Shaping a minibinder against a bacterial sulfurtransferase

Our target is a bacterial sulfurtransferase, or possibly one domain of it: MSDTMTPEELEQKLKGGNPPQVLDVRRKTDRESDPAMIPGAEWKDPEQVGEWGAALGSREVVVYCARGGSVSRSVQENLRQKNIDAKFIEGGLEAWKRSGRSVEKP

We start from this 80-residue minibinder: SPPFSSLPEEEQEEIVEKIMKRLVEADDPEDVPKEDIEILAEYLDKNPEKFVKSVVKYDDIPDEVFEYILKLKEERERRQ

The two are predicted to dock like this:
């Protein structure tokens, strides 16, 4: 659906004049298993989306989880109900890595 | 029987947890009862933060099922 973004699309937006804020919404356990992150991303605990979602500014929001599944979809829907039009990365961190793009370690 | 959303929050959580376990255990998304999907759509609509917490615990809702949850949620919104 148009509510997702591929790794290539995210990279293009990161190169542009108004890069999105990229939020890692992986579960704590997935993060502990693989601490690598998309460059510039900030981890946000998905269980706390009610709190941090309300504090988001006006920048475009892109979220990702490990594989782009139900965690990303549920966070996206929560944010949409707050009038924040977030996208999630199709295939998540796994797809980003498979595409050969670099990661950061925290 | 009383509507799902009128139940105490703890009871709602127990019902949703059982639904999530059934989703994880289902071999075929078509085997998921429509009633389960309707409850999940209502939960997502009424209590989106708790819905996220349930999904985080299980992280295995098939895309097809999630799309159906969203469709039912949108239909509820149009009826209101």
């Amino acid at each position: 659906m148009s509510d997702t973004m591929t790794p290539e699309e995210l990279e293009q937006k990161l190169k542009g004049g108004n890069p999105p804020q990229v939020l890692d919404v992986r579960r704590k356990t997935d993060r502990e298993s693989d601490p690598a992150m998309i460059p510039g991303a900030e981890w946000k605990d998905p269980e706390q989306v009610g709190e941090w979602g309300a504090a988001l500014g006006s920048r475009e929001v892109v979220v990702y989880c490990a594989r782009g599944g139900s965690v990303s979809r549920s966070v996206q829907e929560n944010l949409r109900q707050k009038n924040i039009d977030a996208k999630f990365i199709e295939g998540g961190l796994e797809a980003w890595k498979r595409s050969g793009r670099s990661v950061e370690k925290p | 029987s009383p509507p799902f959303s009128s139940l105490p929050e703890e009871e709602q959580e127990e019902i949703v947890e059982k639904i999530m376990k059934r989703l994880v255990e289902a071999d075929d998304p078509e085997d998921v009862p429509k009633e389960d999907i309707e409850i999940l759509a209502e939960y997502l609509d009424k209590n989106p933060e708790k819905f996220v917490k349930s999904v985080v615990k299980y992280d295995d809702i098939p895309d097809e099922v999630f799309e159906y949850i969203l469709k039912l949620k949108e239909e509820r919104e149009r009826r209101q």

Every structure and outcome here is a computational prediction, and none comes from an assay.

The site centres on a target helix running from Ser70 to Lys82, with Pro46, Glu47, Val49, Gly50 and Arg27 alongside. The binder's third helix lays Phe51, Val52, Val55 and Val56 across this surface, and its fourth adds Phe66 and Leu70. Charged pairs ring the patch. In each round we swap one or more binder residues and compare the result with the working design, the best we have so far.

We begin with P48V+D59M+F66E. Under this variant, interaction with the target is predicted to be strongly disfavoured. In the starting design, Pro48 rests on the target's Gln81, Asp59 forms a salt bridge with its Arg27, and Phe66 covers its Ser70, Arg73 and Ser74. The variant has no reliable placement, so we cannot read new contacts. Putting a charge where an aromatic ring sat could be costly, but any of the swaps may contribute.

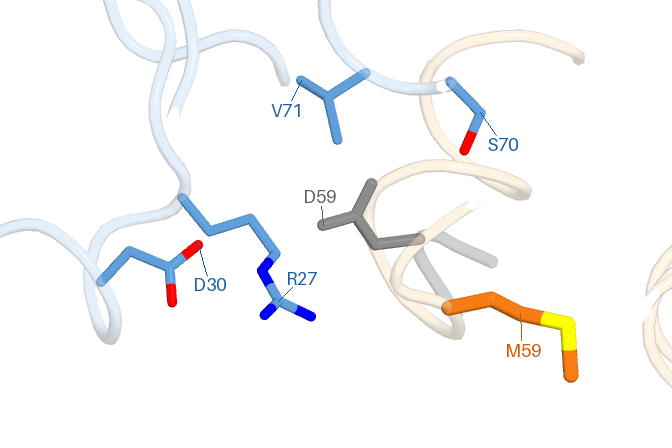
D59M, laid onto the earlier pose near target Arg27, Asp30, Ser70 and Val71, with the old side chain gray, the new one orange and target residues blue. Only one of the repeated predictions is pictured each time, with dashes for its possible hydrogen bonds; the text follows the consensus of the predictions, so the two can differ.

Next is D60Q+D63V+K73E, and predicted affinity goes down. Loop residue Asp60 only grazes the target's Ser70, but in the fourth helix Asp63 pairs with the target's Arg73, and Lys73 with its Glu77. None of the replacements holds a steady contact. Valine cannot form a salt bridge and glutamate would repel Glu77, so lost charge pairing is a reasonable reading.

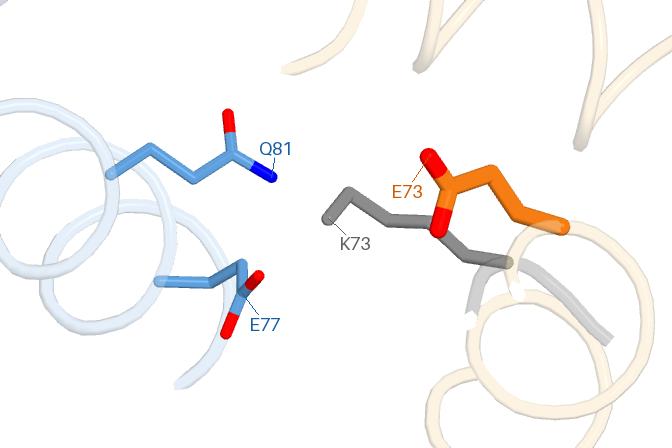
K73E, with target Glu77 and Gln81.

Now take E49D, in the third helix. The model recognises the target better with this swap. Glu49 lies against the target's Gly50 and pairs with its Lys82. Aspartate keeps both contacts and adds a hydrogen bond to the target's Asn78, which the binder's Pro48 and Val52 now reach too. Binder Asp59 trades Arg27 for the backbone of target Val71. The same charge on a shorter arm seems to seat the helix more snugly. This becomes the working design.

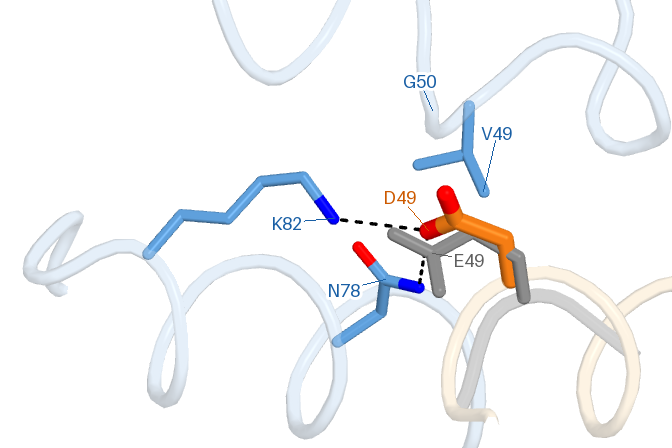
E49D, with target Val49, Gly50, Asn78 and Lys82.

If the binder undergoes K57E+F66L+E67T, its complex is expected to form less readily. Lys57 only brushes the target's Arg27, Glu67 has no steady partner in this pose, and neither replacement finds one. Leucine at 66 reaches the target's Ser70 and Arg73 but loses the contact phenylalanine makes with Ser74. A flat ring may cover this stretch better, though the swaps are not separated.

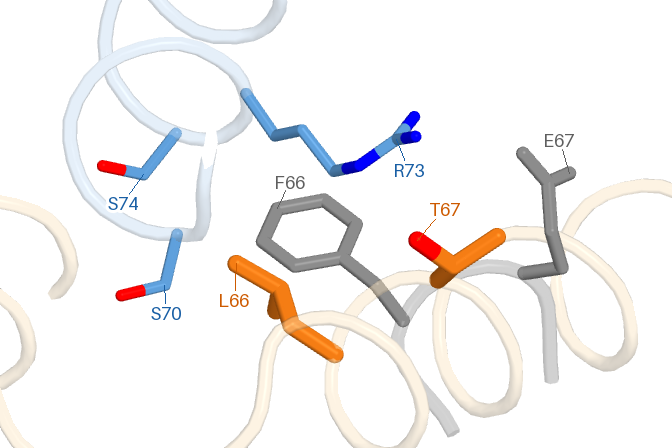
F66L and E67T, with target Ser70, Arg73 and Ser74.

The binder bearing P48E+I61V+F66Y falls far short of the working design in the prediction. Locally, little changes. Glu48 keeps proline's contacts with target Asn78 and Gln81, Val61 still meets Ser70 and adds a backbone hydrogen bond, and Tyr66 still lies on Arg73 and Ser74. Elsewhere, the binder's Leu44, Phe51 and Val52 each lose some packing. These contacts do not readily explain so large a drop.

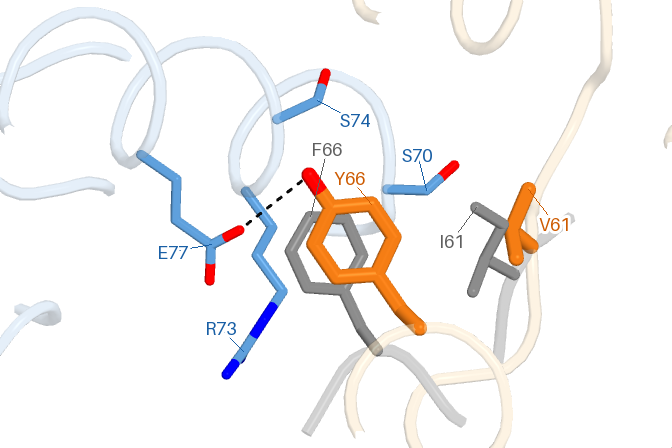
F66Y and I61V, with target Ser70, Arg73, Ser74 and Glu77.

Under D45V+F51S+K73R, the interaction is computed to be heavily disfavoured. Before the swaps, binder Asp45 skims the target's Gln81, Phe51 sits on its Ser74, and Lys73 pairs with its Glu77. Afterwards the model cannot place the binder with confidence. Arginine preserves the charge, while serine removes a large hydrophobic group that may also support the binder's fold. That makes F51S a suspect, but no more.

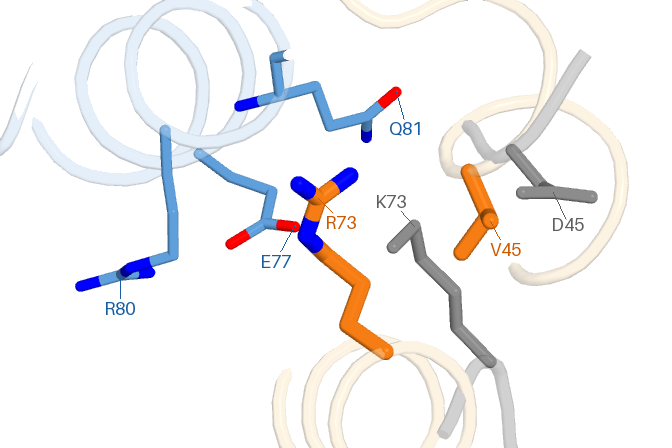
K73R and D45V, laid onto the earlier pose near target Glu77, Arg80 and Gln81.

With P48M+D59E+L70M, predicted affinity drops sharply. Met48 keeps proline's contacts and also reaches the target's Glu77, where Met70 takes over from leucine. The clearest loss is in the loop: Asp59 hydrogen-bonds to target Ser70 and the backbone of Val71, whereas Glu59 merely grazes Arg27. The longer acid may fit poorly, and flexible methionines may hold the helices less firmly.

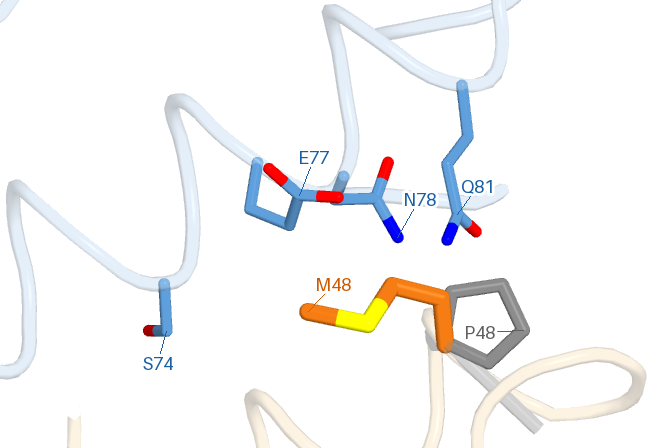
P48M, with target Ser74, Glu77, Asn78 and Gln81.

In the V52K+D59S+D60S variant, modelled recognition is much poorer. Val52 sits at the heart of the interface, among the target's Pro46, Val49, Ser74, Val75 and Asn78, while Asp59 and Asp60 hydrogen-bond around its Ser70. No trustworthy pose emerges for the variant. A long, charged lysine probably suits that tight, partly hydrophobic hollow badly, although the loop loses its acids at the same time.

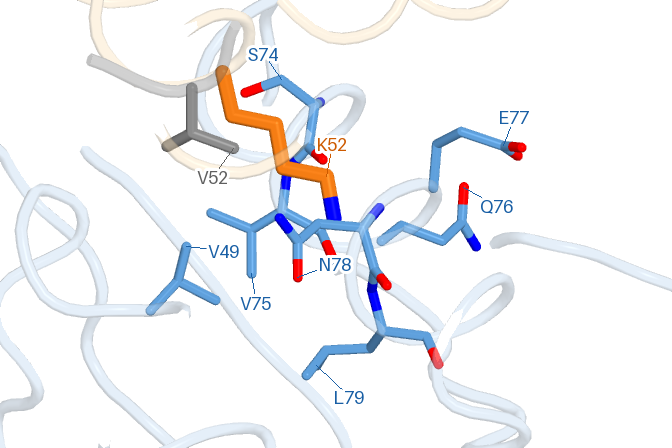
V52K, laid onto the earlier pose near target Val49, Ser74, Val75 and Asn78.

With L44K+V52R+D63W, the complex is expected to form far less readily. Leu44, in the second helix, touches the target's Glu77 and Gln81, and Asp63 pairs with its Arg73, which tryptophan cannot do by charge. Again we have no dependable pose. Both variants with a long, positive side chain at 52 fare badly, which fits a need for something compact and nonpolar, though neither tests it alone.

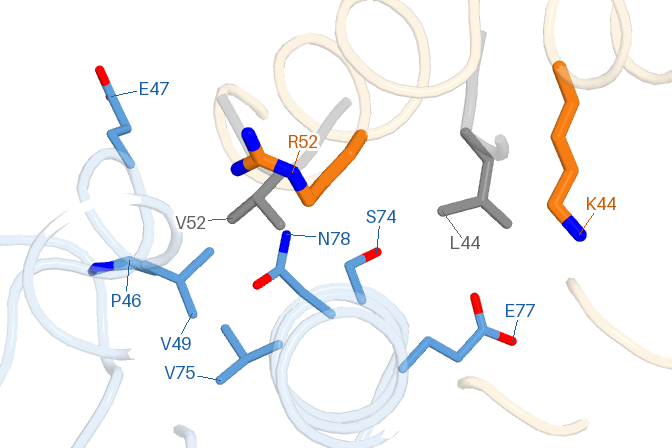
V52R and L44K, with target Pro46, Val49, Ser74, Val75, Glu77 and Asn78.

The binder bearing V55H is predicted to underperform the working design by a wide margin. Val55, one turn along from Val52, fits against the target's Ser70, Val71 and Ser74. With histidine there, the model finds no convincing complex. Here a single swap is responsible, and the likely reason is that a bulkier, polar ring cannot fit where the surfaces meet so closely.

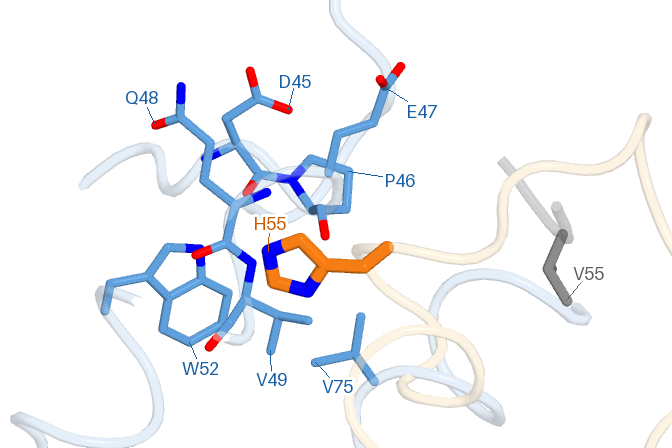
V55H, laid onto the earlier pose near target Pro46, Glu47, Val49, Trp52 and Val75.

Under I61S, the modelled interaction is disfavoured. Ile61, in the loop before the fourth helix, leans on the target's Ser70, and serine makes no steady contact. Binder Val56, Asp59 and Asp63 also lose their polar links to target Arg27, Val71 and Arg73, respectively. I infer that isoleucine's hydrophobic bulk braces the loop and positions its neighbours.

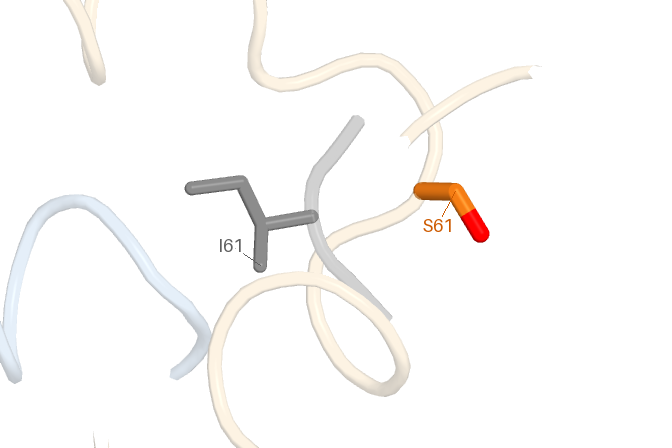
I61S, with the old binder laid onto the new pose and no target residue close enough to draw.

For D49Y+D63E+F66L, predicted affinity falls steeply. Tyrosine removes the charge that pairs with the target's Lys82 and puts a large ring beside its Gly50. Glutamate lengthens the partner of target Arg73, and leucine again replaces the ring over Ser74. With no credible pose to inspect, we cannot divide the blame, though the result agrees with a preference for a short acid at 49.

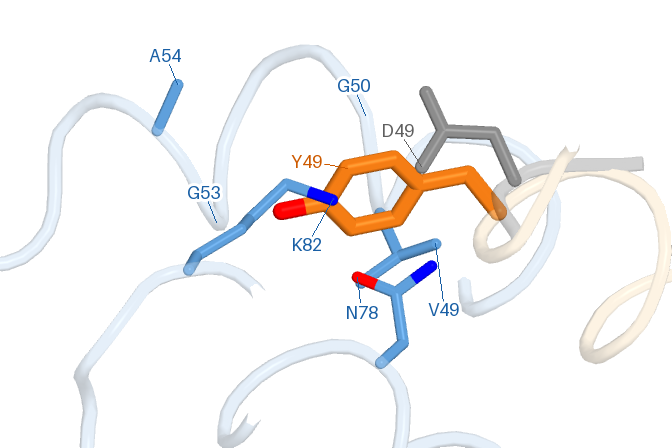
D49Y, laid onto the earlier pose near target Val49, Gly50, Asn78 and Lys82.

In the L44A+D45A+K46E variant, computed recognition is better. All these swaps lie in the second helix. Ala44 gives up leucine's contact with target Glu77 and only grazes Gln81, while the backbone hydrogen bond to Gln81 passes to Ala45. Position 46 has no steady contact before or after. Farther away, binder Tyr58 gains a backbone hydrogen bond to target Arg27, and Asp60 pairs with Arg27 and meets Gly69, while Phe51 leaves Ser74. Smaller side chains may let the binder resettle, but no single swap can take the credit. We carry all three forward in the working design.

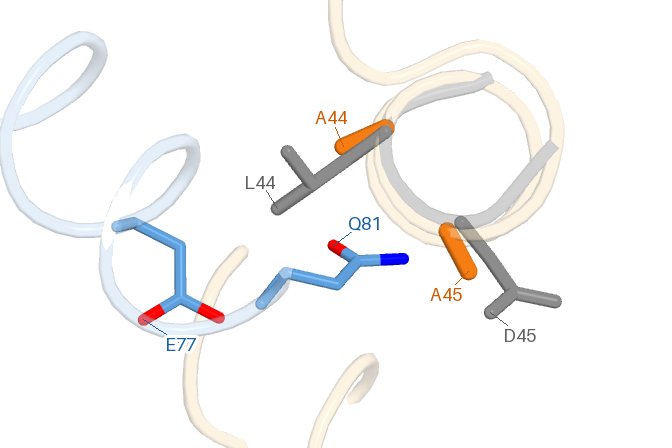
L44A and D45A, with target Glu77 and Gln81.

If the binder undergoes Y58F, the complex is expected to form about as readily. This loop residue hydrogen-bonds to the target's Arg27 through its backbone, and phenylalanine does the same, so the hydroxyl appears dispensable. With no gain, we keep tyrosine.

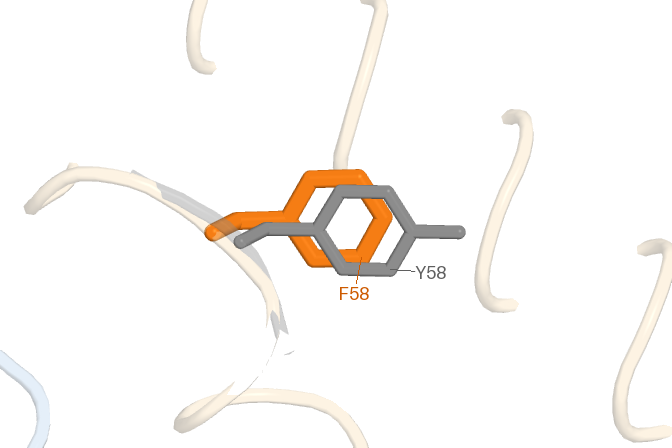
Y58F, with no target residue close enough to draw.

The binder bearing K57R underperforms the working design in the prediction. Neither side chain, at the end of the third helix, touches the target steadily. Yet binder Tyr58 and Asp60 lose their links to target Arg27, and Asp59 takes over the salt bridge, close to the target's like-charged Asp30. The cost seems indirect, perhaps through a shifted loop.

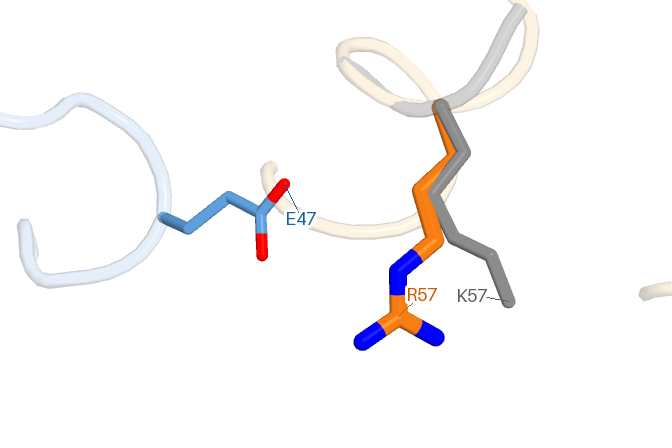
K57R, with target Glu47.

Under V56A, the interaction is predicted to be essentially unaffected. Val56 touches the target's Pro46, Glu47 and Val71, and its backbone bonds to Arg27. Alanine keeps only Pro46, but binder Asp59 and Asp60 gain salt bridges to target Arg27 and Arg67, respectively, which may compensate. Valine stays.

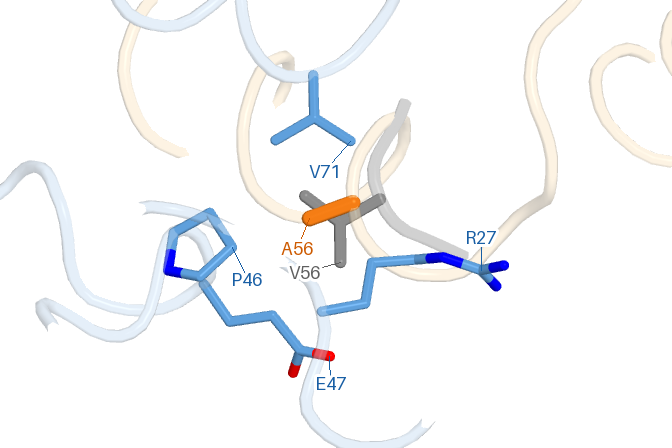
V56A, with target Arg27, Pro46, Glu47 and Val71.

The best design overall therefore carries L44A+D45A+K46E+E49D. It is predicted to bind far better than the starting design, with a confidently modelled interface: SPPFSSLPEEEQEEIVEKIMKRLVEADDPEDVPKEDIEILAEYAAENPDKFVKSVVKYDDIPDEVFEYILKLKEERERRQ

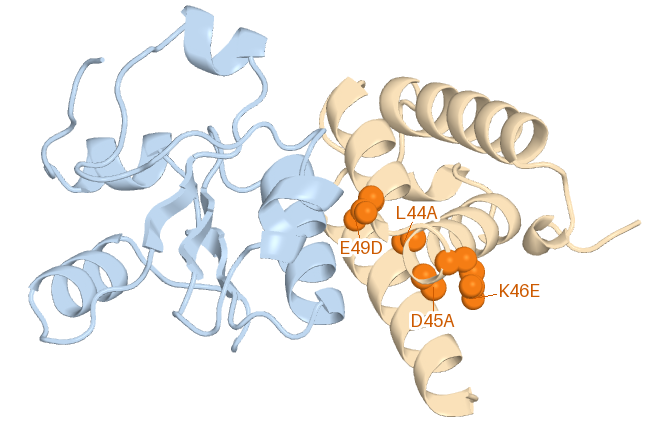
The whole final complex, with the target pale blue, the binder pale orange and side chains that differ from the start as orange spheres.

So what does this target want? The predictions favour compact, nonpolar side chains at binder positions 52 and 55, against the surface around target Val49, Ser70, Ser74 and Val75, while 56 tolerates alanine. They favour a short acid at 49, reaching target Asn78 and Lys82, and a hydrophobic residue at 61 to support the loop. Alanines at 44 and 45, beside target Gln81, are favoured as a package with Glu46.

The best model also keeps Phe66 over target Arg73 and Ser74, and matches charges around the rim: binder Asp60 to target Arg27, Asp63 and Glu67 to Arg73, and Lys73 to Glu77. Those positions change only in combinations, so their individual worth is less certain. The predictions argue against bulky polar or charged groups in the central patch, against stripping the rim's salt bridges, and against assuming that a residue without target contacts, such as Lys57, is free to change.